# A nanobody against bacterial holo-[acyl-carrier-protein] synthase

Target sequence: MIEGIGIDIVEVERFKGAIERRGEGFLKRLFTDREILYARGKRRPEVHLAARFAAKVCVIKAFGSPLRFREVEILNEASGRPVVFAKALDKDFRISISITHDGGLAVAEALIERL

Starting nanobody: QVQLVESGGGSVQAGGSLRLSCAASGNVNIVMTMGWFRQAPGKEREGVAALGTPLGDDYYADSVKGRFTVSLDNAKNTVYLQMNSLKPEDTALYYCAAARSSLGYALLLPENVDYWGQGTQVTVSA

Co-folded model of the target and the binder:
Amino acid sequence: MIEGIGIDIVEVERFKGAIERRGEGFLKRLFTDREILYARGKRRPEVHLAARFAAKVCVIKAFGSPLRFREVEILNEASGRPVVFAKALDKDFRISISITHDGGLAVAEALIERL
Amino acid sequence: QVQLVESGGGSVQAGGSLRLSCAASGNVNIVMTMGWFRQAPGKEREGVAALGTPLGDDYYADSVKGRFTVSLDNAKNTVYLQMNSLKPEDTALYYCAAARSSLGYALLLPENVDYWGQGTQVTVSA
């Protein structure tokens, strides 16, 4: 049964500007250390972080109950496939996400199903 | 359900200042943008200022740039509108607005608003 769906769009340069203005402490309030480490290994870390931000927003909107940004962790399998970790949801829900970026935008969607 | 409760409206002479407050309650974690609209008698409702709640970026209508400032108290889920150098043409009913979209600029358009407050009157006399 579908619990919820979320979609969101983030402008990468807007996101980059906000992180630069507010600094490392703010970045760590949004992302886990693993997420930051993953993004920093990429040519354009801001694109990967903006995409994760959009995906986290989608999960939060789809679930509808209190979740903090760090409580939704988005990592990649070796295949490159995104995987969502959220302890509050892991036993009762299945979370599916899709992420794309192009033209200075990051777009994400999330579907949450009750098991 | 998100509820928005405005306060801080009133009367002031031209050149004065007012600060509006809007407290959000309910399922506030889905609110990604908050902001302010206004409607003067005989005119359409227009966007004034907007703020992305997670990122803190702000946007303003040209008519208020440099005079109005939007800000957020994350702990209280409260957005403020500081209104300085007020003019008689700023007289309007001011509405708090919230949206689930993280595109802060988009909140300046009323069709993108998901939740409205009841409005608070601001009157600026010459």

The site on the target, holo-[acyl-carrier-protein] synthase, is largely helical. Its Phe15, Ala18, Phe26, Phe53, Val57, Ile60 and Phe69 form a hydrophobic surface, bordered by Arg14, Arg21, Arg22 and Lys61. The target also offers a strand running through Asp8, Ile9, Val10 and Glu11, and a loop at Gly64, Ser65 and Pro66. Numbering is sequential along each chain and follows no antibody scheme.

Every structure and every shift in binding described here is computed, and none has been checked by experiment. Each step changes the parent, meaning the best nanobody so far.

## Around Arg14 and the helical face

The first step is Gly104Val in CDR3, where the glycine only grazes target Arg14. Predicted affinity is higher, and the variant becomes the parent. The valine makes no lasting contact, but the hydrogen bonds to Arg14 rearrange: the binder gains one from the Asp58 backbone and loses those from Tyr59 and the Ser102 backbone. The contacts do not clearly explain the gain, though replacing a glycine may stiffen the loop.

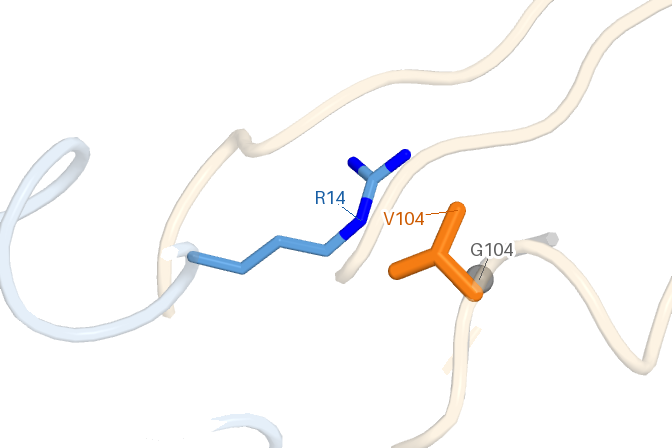
Gly104Val beside target Arg14, with the old side chain in gray, the new one in orange and the target residue in blue. In every panel, a dashed line is a polar contact in that particular model; a bond that most other predictions lack is treated as absent in the text.

Asp58Gly + Tyr59Trp alters CDR2, where the aspartate's backbone bonds to target Arg14 and the tyrosine now just brushes it. The pair ranks lower and is dropped. Gly58 keeps the backbone bond and Trp59 stays peripheral, so the cost may lie within the nanobody, perhaps in a loop loosened by glycine.

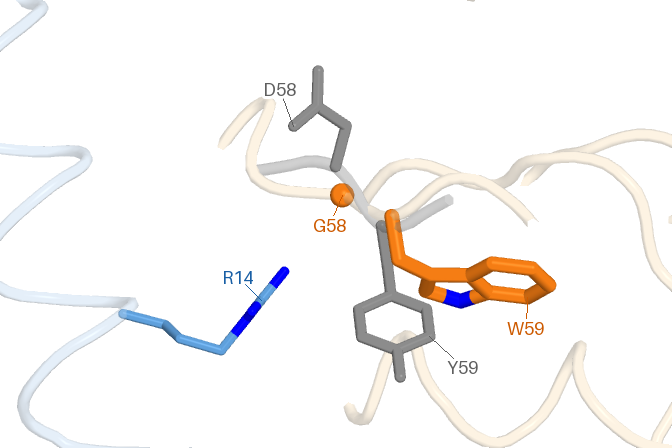
Asp58Gly + Tyr59Trp, shown with target Arg14.

Met32Phe + Ser102Thr involves both CDR1 and CDR3. The methionine rests against target Val57, while the serine hydrogen-bonds to target Asp8 through backbone and side chain. This design is predicted to bind more tightly, and both changes carry forward. Phe32 spreads across target Val57, Ile60, Lys61 and Phe69. Thr102 keeps the serine's bonds, adds one to the backbone of target Ile9, and lies against Asp8, Phe53 and Val57. Fuller coverage of the hydrophobic surface probably helps, but neither change can be credited alone.

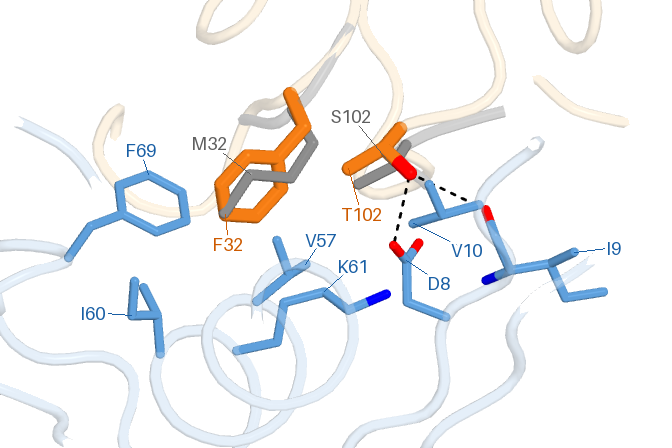
Met32Phe + Ser102Thr among target Asp8, Ile9, Val10, Val57, Ile60, Lys61 and Phe69.

Leu103Asn replaces a CDR3 leucine that sits on target Ile9. By the model, the variant is less likely to bind, so leucine stays. Asn103 leaves Ile9 and only skims target Arg14, and the binder's Asp58 loses its backbone bond to that arginine. A small polar amide is presumably a poor partner for an isoleucine side chain.

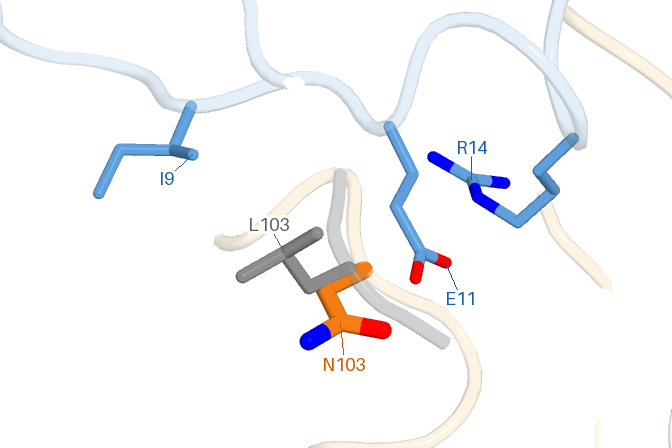
Leu103Asn near target Ile9, Glu11 and Arg14.

## CDR2 and the phenylalanine cluster

Next comes Asn29Gln + Asp57Trp. In CDR1, Asn29 bonds to the backbone of target Ser65 and leans on Pro66, while in CDR2, Asp57 forms a salt bridge with target Arg14. The combination is predicted to be severely damaging and is discarded. The model can no longer place the nanobody reliably, so there are no new contacts to read. Trading a charge pair for a bulky indole is a plausible cause, though the longer glutamine may contribute.

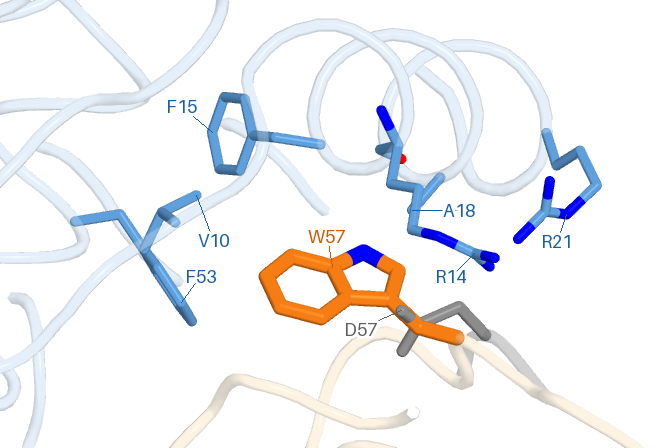
The Asp57Trp change, with target Val10, Arg14, Phe15, Ala18, Arg21 and Phe53.

Pro54Val changes a CDR2 residue that nestles against target Phe53 and Phe69 and bonds through its backbone to target Arg22. Predicted affinity is much higher, making this the new parent. Valine keeps the same partners, and the neighbouring binder Leu55 even loses a backbone bond to Arg22, so the contacts do not account for the gain. Valine may fit the aromatic rings more closely, or release a backbone constraint imposed by proline.

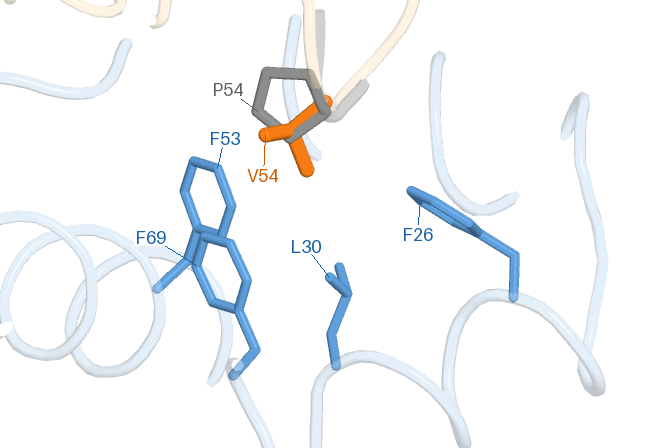
Pro54Val facing target Phe26, Leu30, Phe53 and Phe69.

One residue along, Leu55Phe enlarges a side chain lodged among target Phe15, Ala18, Phe26 and Phe53. The variant is predicted to bind more weakly and is not kept. The ring retains those partners and reaches target Leu30, and its backbone bonds to Arg22, but binder Asp58 loses its hold on target Arg14. The extra bulk may push CDR2 out of position, costing more than the added contacts return.

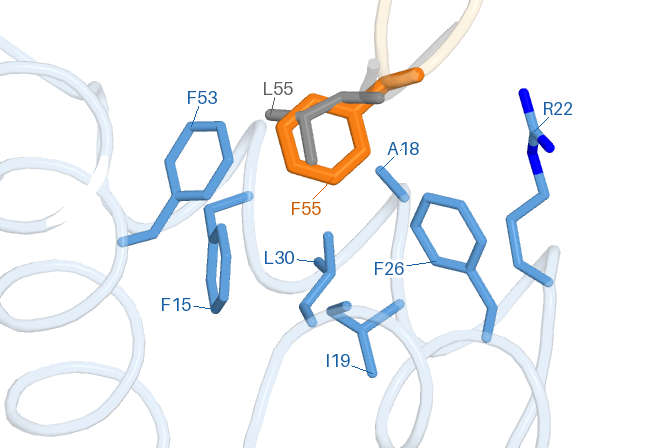
Leu55Phe amid target Phe15, Ala18, Arg22, Phe26, Leu30 and Phe53.

## CDR1 beside Gly64

In Asn27Tyr + Tyr105Gln, the CDR1 asparagine starts out bonded to the backbone of target Gly64, and the CDR3 tyrosine has only glancing contact with target Glu11 and Arg14. The result ranks about level with the parent, which stays. Tyr27 hardly reaches Gly64, and Gln105 is as loosely engaged as the tyrosine. Binder Asn29 also loses its bond to target Ser65, and binder Asp57 its salt bridge. These polar links may be worth little here, or their loss may be offset in ways the contacts do not show.

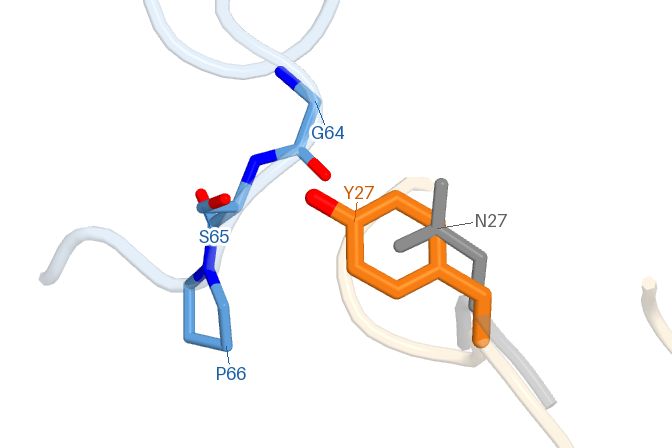
The Asn27Tyr change beside target Gly64, Ser65 and Pro66.

Ile30Leu reshapes a CDR1 side chain that lies on target Lys61. Predicted affinity is essentially unchanged, and isoleucine is retained. Leucine shifts onto target Ile60 and Gly64, while binder Phe32 gives up Ile60 and binder Asn27 loses its bond to Gly64. This looks like an even exchange of contacts.

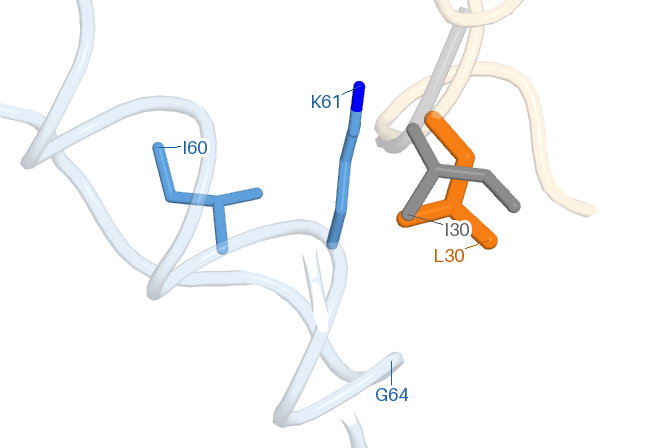
Ile30Leu with target Ile60, Lys61 and Gly64.

## The basic rim and the hydrophobic centre

Asp57His + Asp58Glu changes adjacent CDR2 residues that hold target Arg14, the first by a salt bridge and the second through its backbone. The design ranks lower and is set aside. His57 lies against the arginine and hydrogen-bonds to it, while Glu58 has no stable contact. A mostly neutral histidine probably replaces the charge pair imperfectly, although the lost backbone bond could matter too.

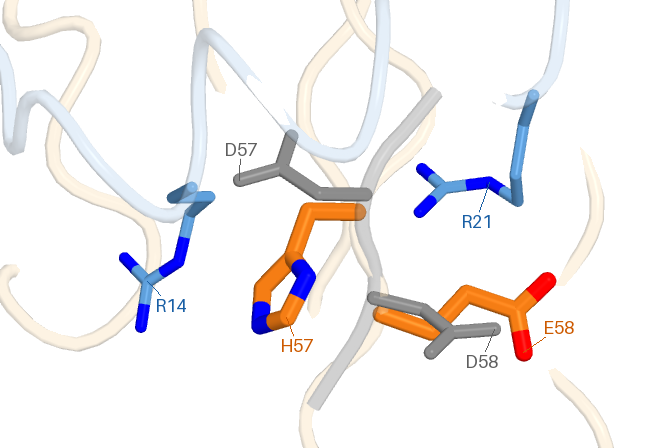
Asp57His + Asp58Glu next to target Arg14 and Arg21.

Asp57Tyr changes only the aspartate that pairs with target Arg14. Binding is predicted to be weaker, and the parent stands. Tyrosine rests against the arginine without balancing its charge, and the backbone bond from binder Asp58 disappears. This isolated change suggests that a small acid suits the basic rim better than an aromatic ring does.

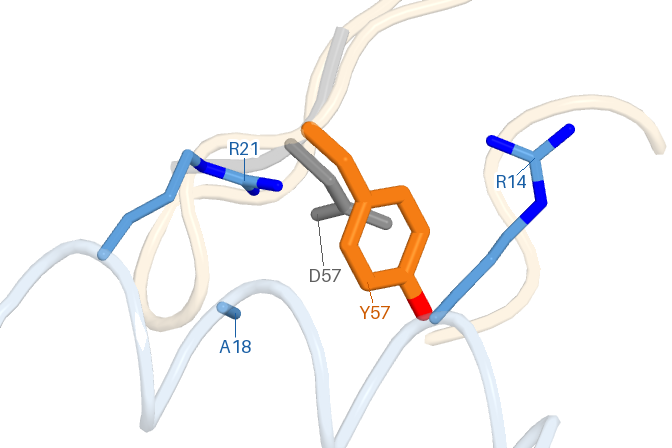
Asp57Tyr with target Arg14, Ala18 and Arg21.

Phe32Ile replaces the CDR1 ring that spans target Val57, Ile60, Lys61 and Phe69. The model finds this variant far less likely to bind, so phenylalanine remains. Isoleucine scarcely reaches Val57 and Phe69, and CDR3 rearranges. Binder Arg100 and Ser101 gain contacts with target Lys61, while binder Thr102 moves onto target Val10, losing its packing against Asp8 and Val57 and its bond to Ile9. The ring appears both to fill the centre of the interface and to support CDR3.

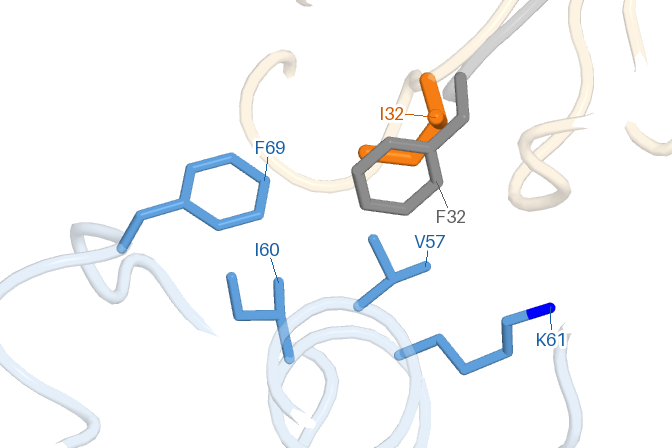
Phe32Ile opposite target Val57, Ile60, Lys61 and Phe69.

Leu55Gly + Asp57Thr involves the CDR2 leucine seated among target Phe15, Ala18, Phe26 and Phe53, along with the aspartate paired to target Arg14. Predicted affinity is far lower, and neither change is kept. No dependable binding geometry emerges. CDR2 probably suffers from losing a hydrophobic anchor and a charge together, but their shares cannot be separated.

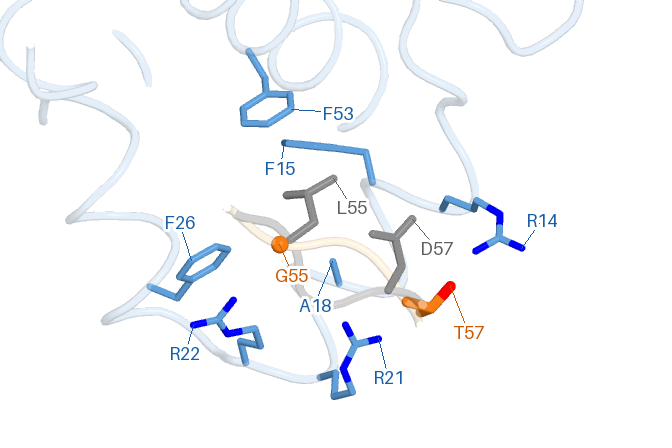
Leu55Gly + Asp57Thr laid onto the parent's pose, with target Arg14, Phe15, Ala18, Phe26 and Phe53.

Arg100Asp + Leu103Ile falls in CDR3, where the arginine's backbone bonds to target Lys61 and the leucine covers target Ile9. This variant ranks far lower and is dropped. Both interactions survive, and Asp100 also lies against Lys61, so the contacts leave the loss unexplained. Although an acid near a lysine looks attractive, the charge reversal or the β-branched isoleucine may disturb the loop's own conformation.

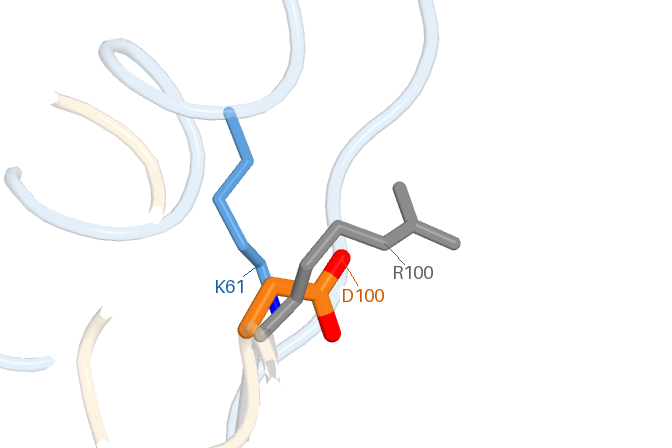
The Arg100Asp change beside target Lys61.

## The Pro66 loop and the strand

Asn29Ile replaces the CDR1 amide that bonds to the backbones of target Ser65 and Leu67 and touches Pro66. The change is predicted to be tolerated, with no clear gain, and is not adopted. Isoleucine lies along target Gly64, Ser65 and Pro66, while binder Asn27 loses its bond to Gly64 and binder Phe32 leaves target Phe69. Nonpolar contact with the loop seems to make up for the losses.

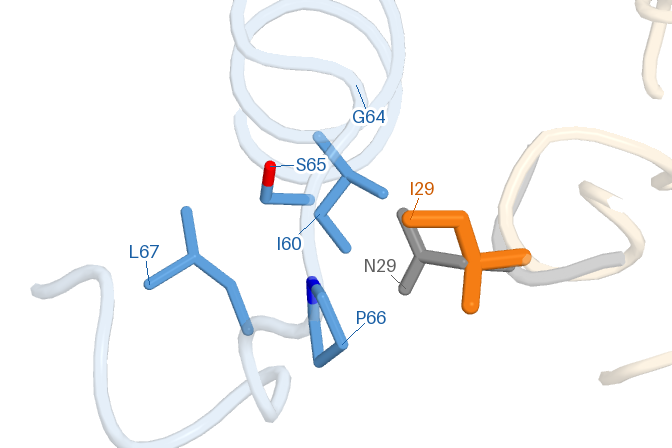
Asn29Ile alongside target Ile60, Gly64, Ser65, Pro66 and Leu67.

Thr102Ser + Tyr105Arg restores the original CDR3 serine and adds a positive charge. In the parent, the threonine bonds to target Asp8 and the Ile9 backbone and presses against Asp8 and Val57, while the tyrosine only brushes target Glu11 and Arg14. The pair is predicted to be advantageous and gives the new parent. Ser102 keeps the hydrogen bonds without the packing, and Arg105 lies against Glu11 in a salt bridge. Binder Asn29, Arg100 and Leu103 gain contacts with target Gly64, Lys61 and Glu11 respectively, while binder Phe32 leaves Lys61. The new charge pair is an appealing explanation, but no variant isolates it.

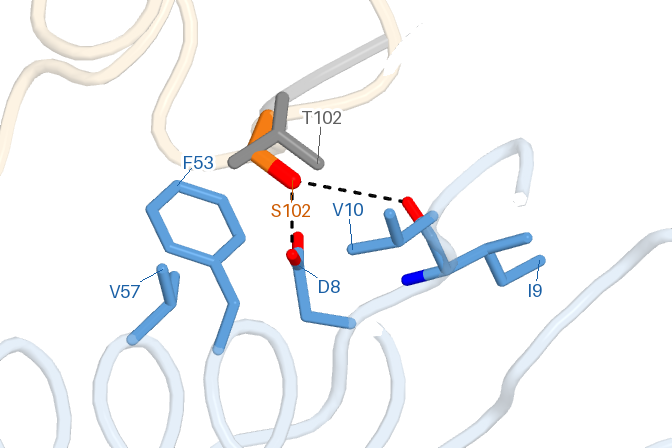
The Thr102Ser change, with target Asp8, Ile9, Val10, Phe53 and Val57.

Asn29Ser shortens the CDR1 residue that now bonds to the backbones of target Gly64 and Ser65 and rests on Pro66. Predicted affinity is about the same, and the parent is kept. Serine holds only the Pro66 contact. The lost hydrogen bonds may bring little net benefit, since water can also satisfy a loop's backbone.

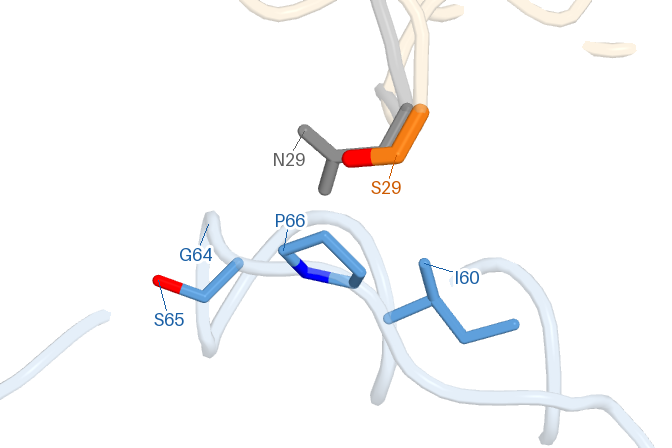
Asn29Ser near target Ile60, Gly64, Ser65 and Pro66.

Leu103Phe puts a ring where the CDR3 leucine meets target Ile9 and Glu11. It ranks alongside the parent and does not replace it. Phenylalanine covers the same residues, binder Ser101 gains a bond to target Asp8, and binder Asn29 loses its bond to target Gly64. There seems to be room here for a larger hydrophobe, but little more surface for it to bury.

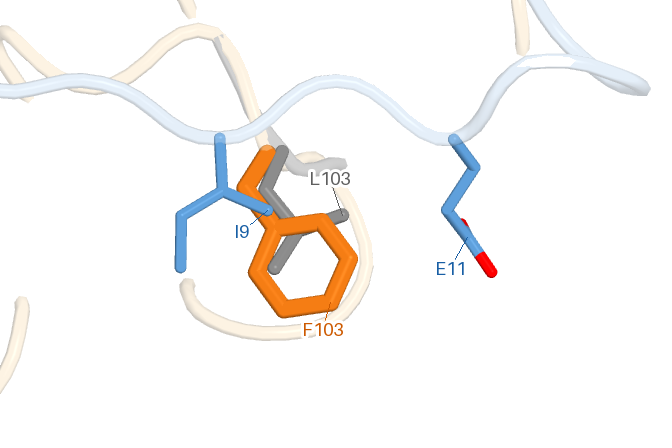
Leu103Phe over target Ile9 and Glu11.

## The interface as a whole

The best design carries Met32Phe + Pro54Val + Gly104Val + Tyr105Arg, with position 102 back at serine. It is predicted to bind much more tightly than the starting nanobody, and its interface is modelled with confidence.

Final sequence: QVQLVESGGGSVQAGGSLRLSCAASGNVNIVFTMGWFRQAPGKEREGVAALGTVLGDDYYADSVKGRFTVSLDNAKNTVYLQMNSLKPEDTALYYCAAARSSLVRALLLPENVDYWGQGTQVTVSA

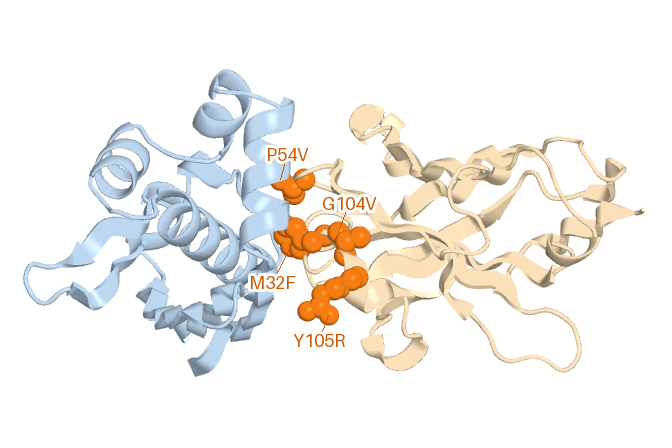
The whole final complex, with the target in pale blue, the nanobody in pale orange and the side chains that differ from the start as orange spheres.

The predictions favor well-fitted hydrophobic side chains against the target's helices. At binder position 32, that means a phenylalanine over target Val57, Ile60 and Phe69, where isoleucine does far worse. In CDR2, valine is strongly preferred to proline at 54, and leucine at 55 suits the target's phenylalanine cluster better than another ring does.

Around this centre, the predictions favor matching the target's polar groups. Binder Asp57 and Asp58 are best left near target Arg14: every variant altering either ranks lower, even though the Asp57 salt bridge is not among the final design's contacts. Along the strand, the favored CDR3 has a small hydroxyl side chain at 102 for target Asp8 and the Ile9 backbone, leucine or phenylalanine at 103, and valine over glycine at 104. It also places Arg105 opposite target Glu11 and retains Arg100, though the evidence for both comes from paired changes.

Binder positions 27, 29 and 30 accept the substitutions tried with little predicted effect. What the model disfavors is losing the ring at 32, adding bulk at 55, removing the acid at 57 or putting a small polar residue at 103.